# Shaping a minibinder for fructose PTS transporter subunit IIB

The target, fructose PTS transporter subunit IIB, has this sequence: MKIAAVSACTIGIAHTYLAQQKLEDAAKASGDSIKVETQGTIGIENALTQHDIEDADVVLLAVDIKIANESRFAGKKVVKVSTDTAIKSPRKLLSKLHEIVNK

The 68-residue starting binder is: SSELLRLFIKMFRAFRRGESVEKIIRYLKEQGVSLDDAIEMFEILVENGGLSLREIKEFARAIAKVYP

The two are predicted to dock like this:
Amino acid sequence: MKIAAVSACTIGIAHTYLAQQKLEDAAKASGDSIKVETQGTIGIENALTQHDIEDADVVLLAVDIKIANESRFAGKKVVKVSTDTAIKSPRKLLSKLHEIVNK
Amino acid sequence: SSELLRLFIKMFRAFRRGESVEKIIRYLKEQGVSLDDAIEMFEILVENGGLSLREIKEFARAIAKVYP
Repeated sequence: MKIAAVSACTIGIAHTYLAQQKLEDAAKASGDSIKVETQGTIGIENALTQHDIEDADVVLLAVDIKIANESRFAGKKVVKVSTDTAIKSPRKLLSKLHEIVNK
Repeated sequence: SSELLRLFIKMFRAFRRGESVEKIIRYLKEQGVSLDDAIEMFEILVENGGLSLREIKEFARAIAKVYP
């Protein structure tokens, strides 16, 4: 499964990077491909390209705020969770994504 | 709690002495620090500790490794 993801939190940047790391580790463990864009006080890093979004089977928004350019995901399967969910339950989250993609 | 404050100060001092971030996080886990409390300590350190982006990412990797 190919996942295009965004991580963004409301306060500080620690949750953003921890969510990114937890999602990346979980995807590696499940054999999934993931690219995680981060949005925070320092700006956007690892930005998803149009190709990344088009090629993805599912979009995951691990976010605590409204993010930039959410319209780019129009027409995609989108799952939205808090950064806390991505940090604490990354494997269960990916399992849910597999269910959604395979419906 | 006063125990979490004591552990936070110990973590901060160990970091300033140049100890491995991964070893610091493992020590916290061995002392019974939950993932929630480790995240709280990390947030406080980021807000107050003058960490570079590289150091922030190093802490994130260590927490993710120690609390899988």

The target site combines nonpolar side chains (Ile13, Ala14, Leu18, Ile42) and Tyr17 with polar and charged ones, including His15, Gln21, Lys22, Glu45 and Lys88. The binder meets it mainly through helices 3 and 4.

All structures and binding effects here are computed predictions, not experimental measurements. Every replacement is made in the binder, on the current lead, meaning the best design so far.

## Design 1

Q: Isoleucine 39 to alanine, phenylalanine 42 to glutamine, valine 46 to histidine and isoleucine 56 to alanine alter residues lying against target Ile13, Ala14, His15 and Leu18. Is predicted binding worse?

A: Yes, far worse. Ala39 only grazes the target, and binder Leu53 loses target Tyr17. Despite new contacts elsewhere, removing so much hydrophobic surface probably hurts.

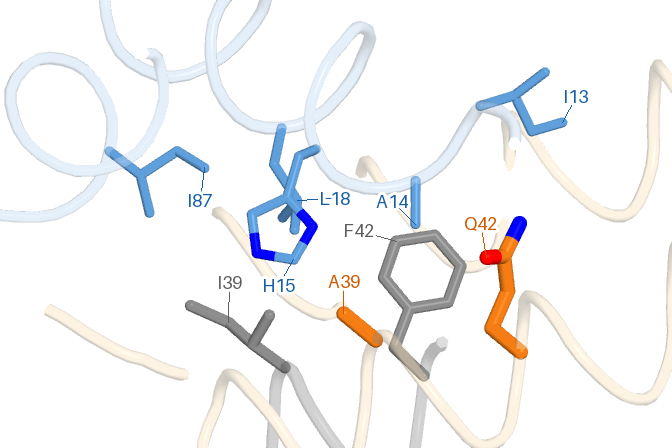
Isoleucine 39 to alanine and phenylalanine 42 to glutamine near target Ala14, His15 and Leu18, with old side chains gray, new ones orange and target residues blue. Each close-up shows one of several predicted models, with close polar atoms joined by dashes; the text goes by what most predictions agree on, which may be fewer bonds.

## Design 2

Q: Arginine 17 to glutamine lies outside the interface. Phenylalanine 42 to leucine, glutamate 43 to glutamine and valine 46 to isoleucine surround target Ala14, with Glu43 hydrogen-bonding to target His15. How does this design fare?

A: Worse, by prediction. Gln43 bonds instead to the backbone of target Ile13 and Ala14, and Ile46 rests on both. Losing the ring at 42 may outweigh this, though no replacement is isolated.

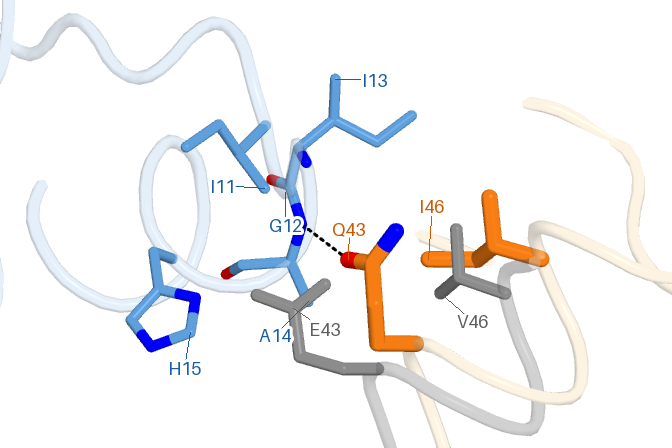
Glutamate 43 to glutamine and valine 46 to isoleucine near target Ile13, Ala14 and His15.

## Design 3

Q: Phenylalanine 42 to proline and glutamate 43 to valine alter contacts with target Ala14. Lysine 57 to leucine and alanine 60 to leucine alter contacts with target Tyr17, and Lys57 also pairs with target Glu45. Stronger candidate or weaker?

A: Much weaker, it seems, with no reliable bound structure predicted. Proline may distort helix 3, and leucine cannot form Lys57's salt bridge.

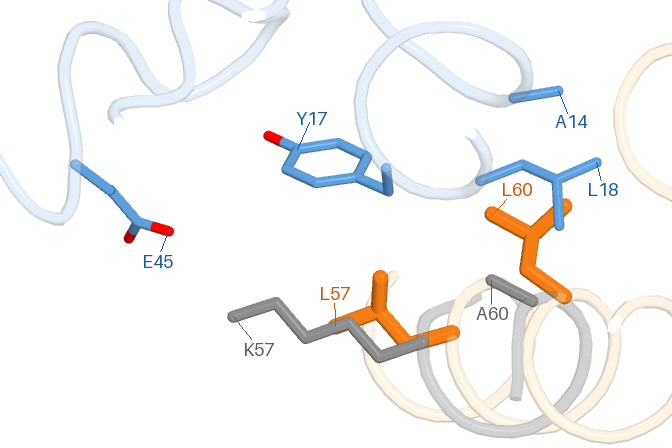
Alanine 60 to leucine and lysine 57 to leucine near target Tyr17 and Glu45.

## Design 4

Q: Arginine 17 to alanine shortens a helix 1 residue with no lasting target contact. Does it strengthen, weaken or preserve binding?

A: Preserves it, by this estimate. Alanine also stays clear of the target, and the current lead stands.

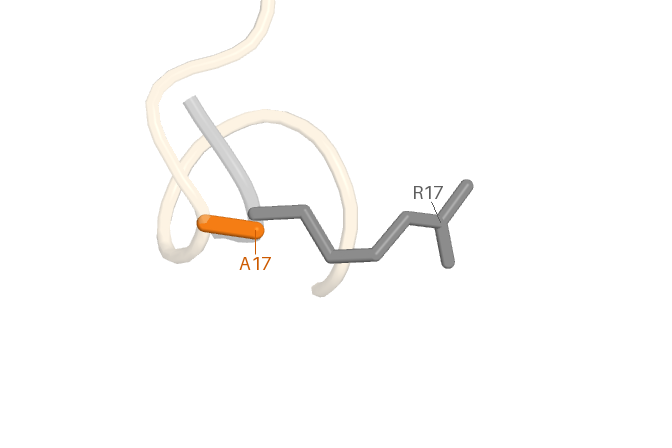
Arginine 17 to alanine, with no target residue close enough to show.

## Design 5

Q: Binder Ala64, in helix 4, nestles against target Gln21 and Lys22. Is alanine 64 to valine worthwhile?

A: Probably not; binding is predicted to fall. Valine additionally reaches target Asp25, but its branched side chain may crowd this polar spot, and it suits helices less well.

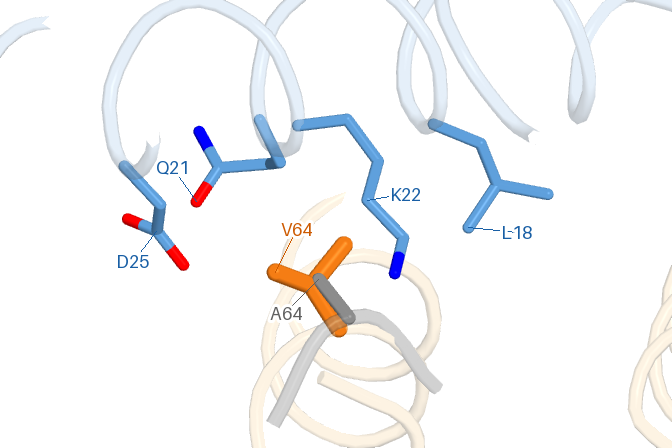
Alanine 64 to valine near target Gln21, Lys22 and Asp25.

## Design 6

Q: Glutamate 30 to arginine and methionine 41 to leucine lie outside the interface. Glutamate 43 to glutamine alters target His15's partner, and isoleucine 63 to valine shortens a residue touching target Leu18. Should we worry?

A: No, binding is predicted to improve, and all four enter the current lead. Val63 keeps its contact, while Gln43 meets target Gly12 and hydrogen-bonds to Ala14's backbone. Its neutral amide may suit that spot, but Design 2 also contained it, and the credit cannot be divided.

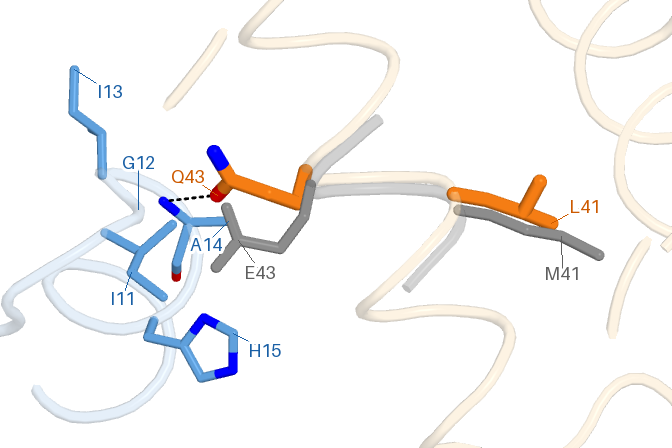
Glutamate 43 to glutamine and methionine 41 to leucine, with target Gly12, Ala14 and His15.

## Design 7

Q: Leucine 53 to glutamate changes a residue touching target Tyr17 and Ile42. With alanine 64 to valine, beside target Gln21 and Lys22, is predicted binding worse?

A: Yes, much worse, and the binder's placement becomes uncertain. Val64 already hurt alone, and a charge against hydrophobic neighbors probably adds to the cost.

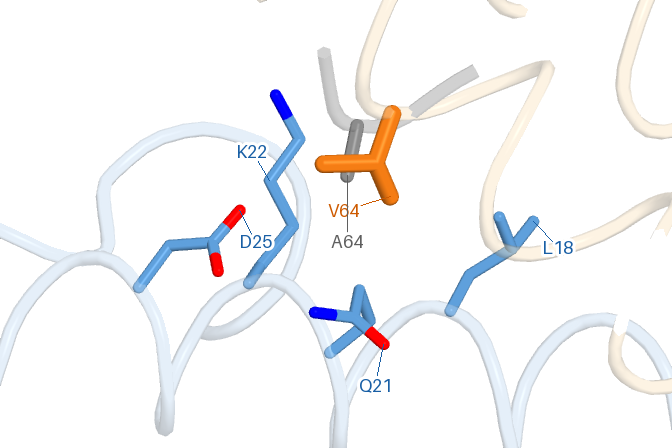
Alanine 64 to valine beside target Gln21, Lys22 and Asp25.

## Design 8

Q: Binder Phe42 covers target Ala14. How does phenylalanine 42 to leucine fare alone?

A: Far worse, by prediction. Leucine still touches Ala14, but binder Gln43 loses its hold there, hydrogen bond included, and binder Val46 leaves target Ile13. The large ring apparently helps seat its neighbors.

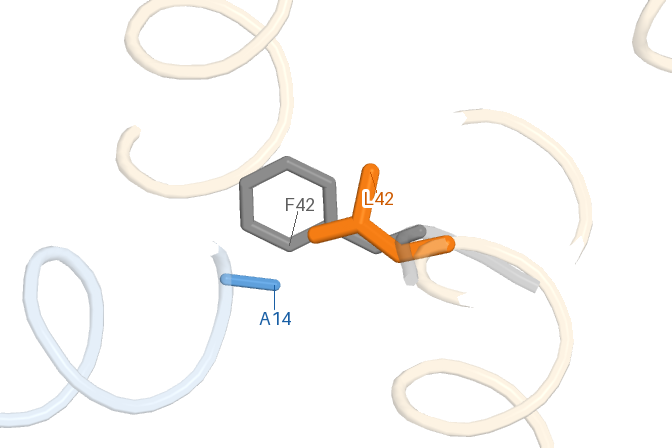
Phenylalanine 42 to leucine beside target Ala14.

## Design 9

Q: Serine 52 to asparagine changes a loop residue without steady target contact. Is the candidate stronger or weaker?

A: Neither; predicted binding is about equal. Asparagine finds no partner on the target either, and is not kept.

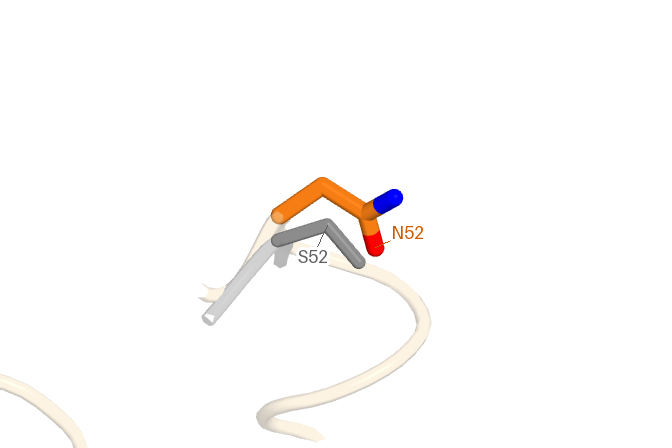
Serine 52 to asparagine, with no target residue in range.

## Design 10

Q: Binder Lys57 meets target Tyr17 and Glu45, and binder Arg61 meets target Gln21. What is the estimate for lysine 57 to serine with arginine 61 to tyrosine?

A: Predicted binding weakens sharply, leaving no dependable complex. Serine lacks lysine's reach and charge, a plausible cause, although Tyr61 may contribute.

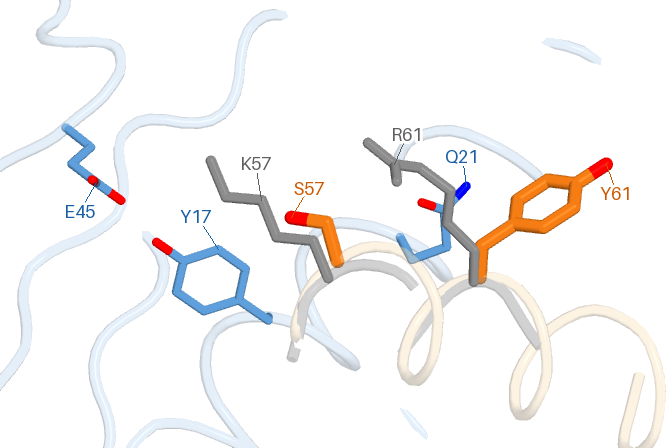
Lysine 57 to serine and arginine 61 to tyrosine near target Tyr17, Gln21 and Glu45.

## Design 11

Q: Binder Val63 rests on target Leu18. Is valine 63 to threonine worth making?

A: Not for binding; little change is expected, so valine stays. Threonine keeps the contact, probably through its similar shape, although binder Leu53 slips off target Ile42.

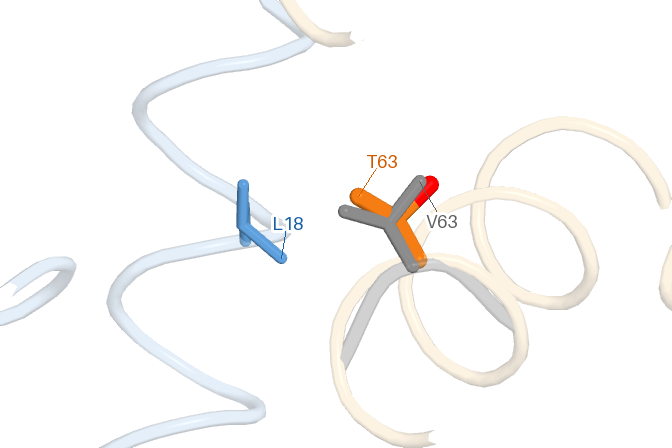
Valine 63 to threonine beside target Leu18.

## Design 12

Q: Phenylalanine 42 to histidine changes the ring over target Ala14. Tyrosine 67 to alanine changes a residue making a backbone hydrogen bond with target Lys22. Any cause for concern?

A: Yes, binding is predicted to worsen greatly, with no trustworthy placement. Histidine may be too small and polar here, though losing the tyrosine could also matter.

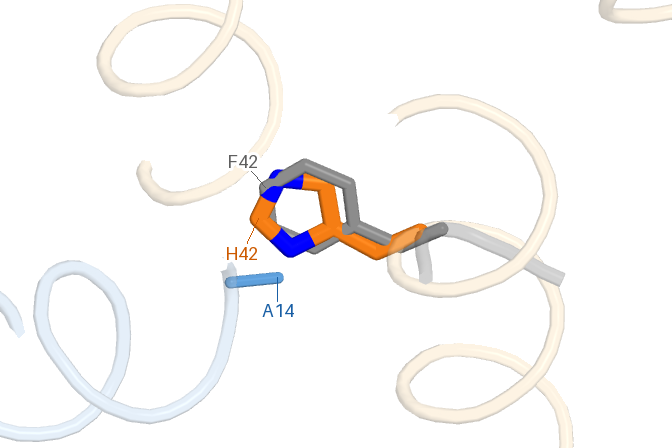
Phenylalanine 42 to histidine beside target Ala14.

## Design 13

Q: Binder Leu35 brushes target Ile87 and Lys88, while binder Ala64 adjoins target Gln21 and Lys22. Do leucine 35 to phenylalanine and alanine 64 to leucine worsen predicted binding?

A: Yes, severely, and no convincing complex emerges. Crowding at 64 would fit the valine results, but Phe35 may share responsibility.

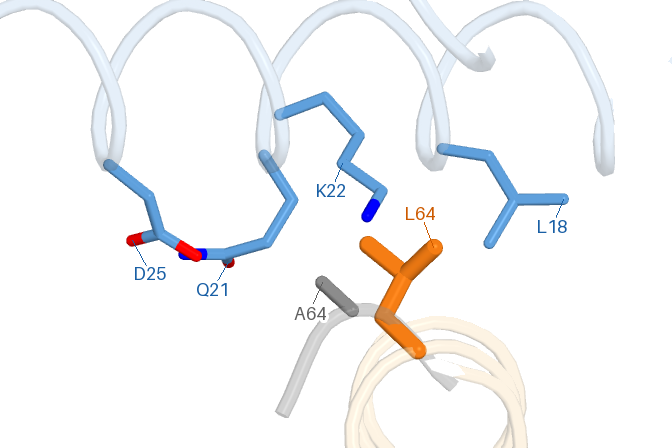
Alanine 64 to leucine near target Gln21, Lys22 and Asp25.

## Design 14

Q: In the starting design, Ile39 touches target His15 and Leu18, and Tyr67 bonds to target Lys22. How does the current lead fare with isoleucine 39 to serine and tyrosine 67 to glutamate?

A: Far worse, by prediction, with the bound arrangement unresolved. As with alanine earlier, shrinking residue 39 probably uncovers target Leu18, though Glu67's effect cannot be separated.

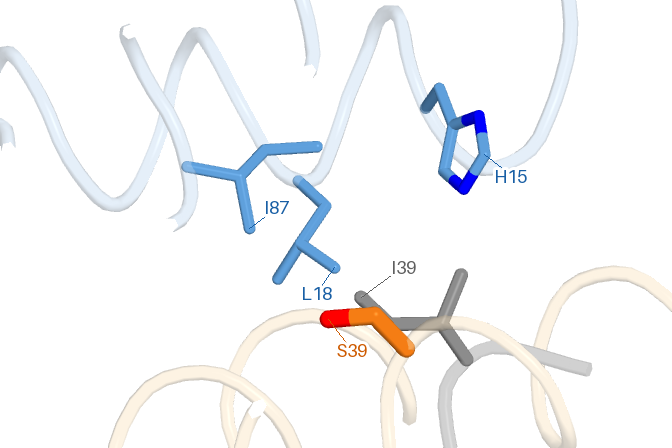
Isoleucine 39 to serine near target His15, Leu18 and Ile87.

## Design 15

Q: Phenylalanine 42 to tryptophan and valine 46 to isoleucine enlarge residues touching target Ala14 and Ile13, respectively. Stronger candidate or weaker?

A: Stronger, the prediction suggests, and both join the current lead. Trp42 spans target Ala14 and Leu18, while Ile46 covers target Ile13 and Ala14. Fuller hydrophobic coverage probably outweighs the loss of binder Lys57's salt bridge in this model.

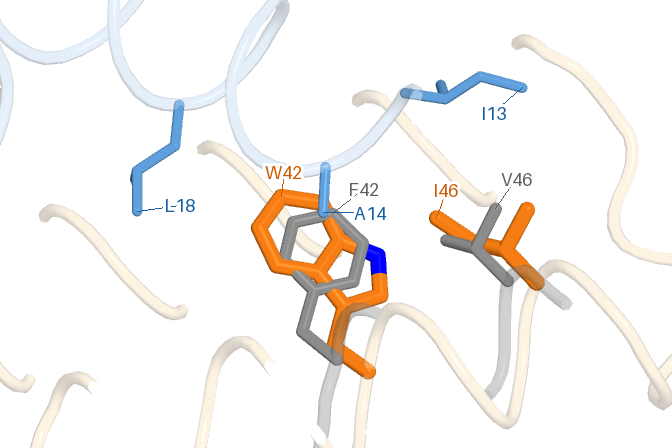
Phenylalanine 42 to tryptophan and valine 46 to isoleucine near target Ile13, Ala14 and Leu18.

## Design 16

Q: Binder Arg17 still has no steady target contact. What does arginine 17 to alanine do in the current lead?

A: It preserves binding, by this estimate. Alanine again remains outside the interface, and arginine stays.

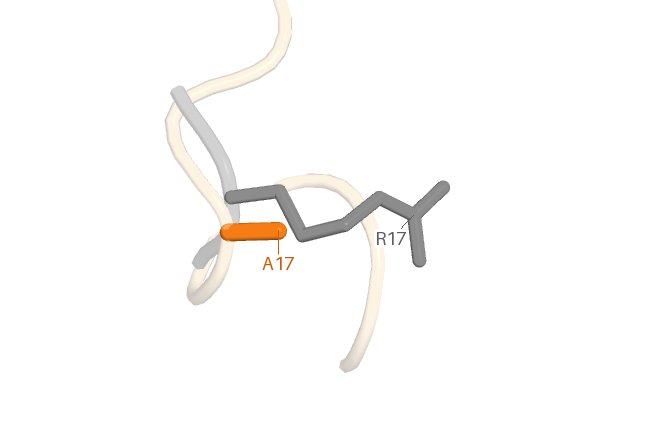
Arginine 17 to alanine, with no target residue near enough to draw.

## Design 17

Q: Binder Val21, in helix 2, makes no lasting target contact. Is valine 21 to alanine worthwhile?

A: Probably, yes. A gain in binding is predicted, and the replacement is kept. Alanine makes no steady contact either, so the interface does not explain the gain.

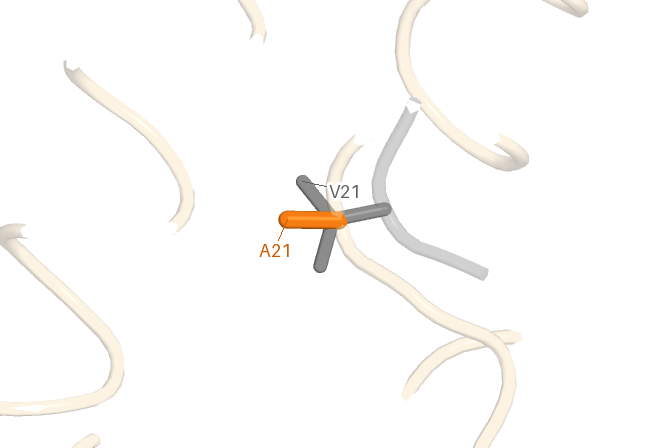
Valine 21 to alanine, with no target residue within range.

## What this target wants

The best design is Design 17: SSELLRLFIKMFRAFRRGESAEKIIRYLKRQGVSLDDAIELWQILIENGGLSLREIKEFARAVAKVYP

It carries Ala21, Arg30, Leu41, Trp42, Gln43, Ile46 and Val63, and is predicted to bind far better than the start. Its interface is confidently modelled, with Lys57's salt bridge present again.

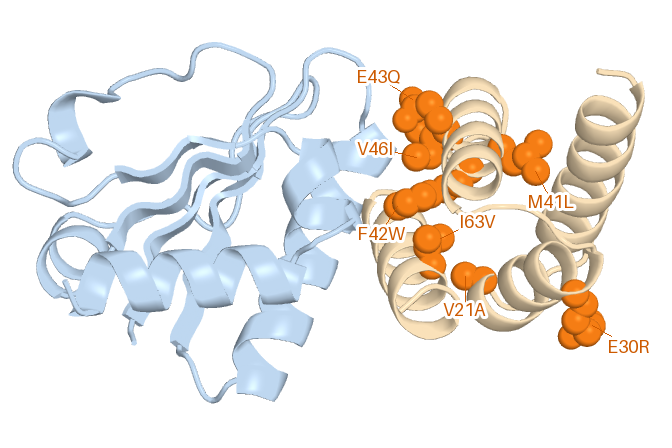
The final complex, with the target pale blue, the binder pale orange and side chains that differ from the start as orange spheres.

The predictions favor broad hydrophobic cover over target Ile13, Ala14, Tyr17 and Leu18. That means a large aromatic at binder position 42 and substantial nonpolar side chains at 39, 46, 53 and 56, although the evidence for those four comes from combined replacements. Binder position 63 tolerates valine or threonine.

Around this patch, the favored binder has Gln43 bonding to the target backbone, Asp36 pairing with target Lys88 and Lys57 with target Glu45. It retains Arg61 and Tyr67 by target Gln21 and Lys22, and small alanines at 60 and 64.

The predictions argue most directly against leucine at binder position 42 and added bulk at 64. They also discourage introducing small or polar residues at 39 and 42, or a charge at 53.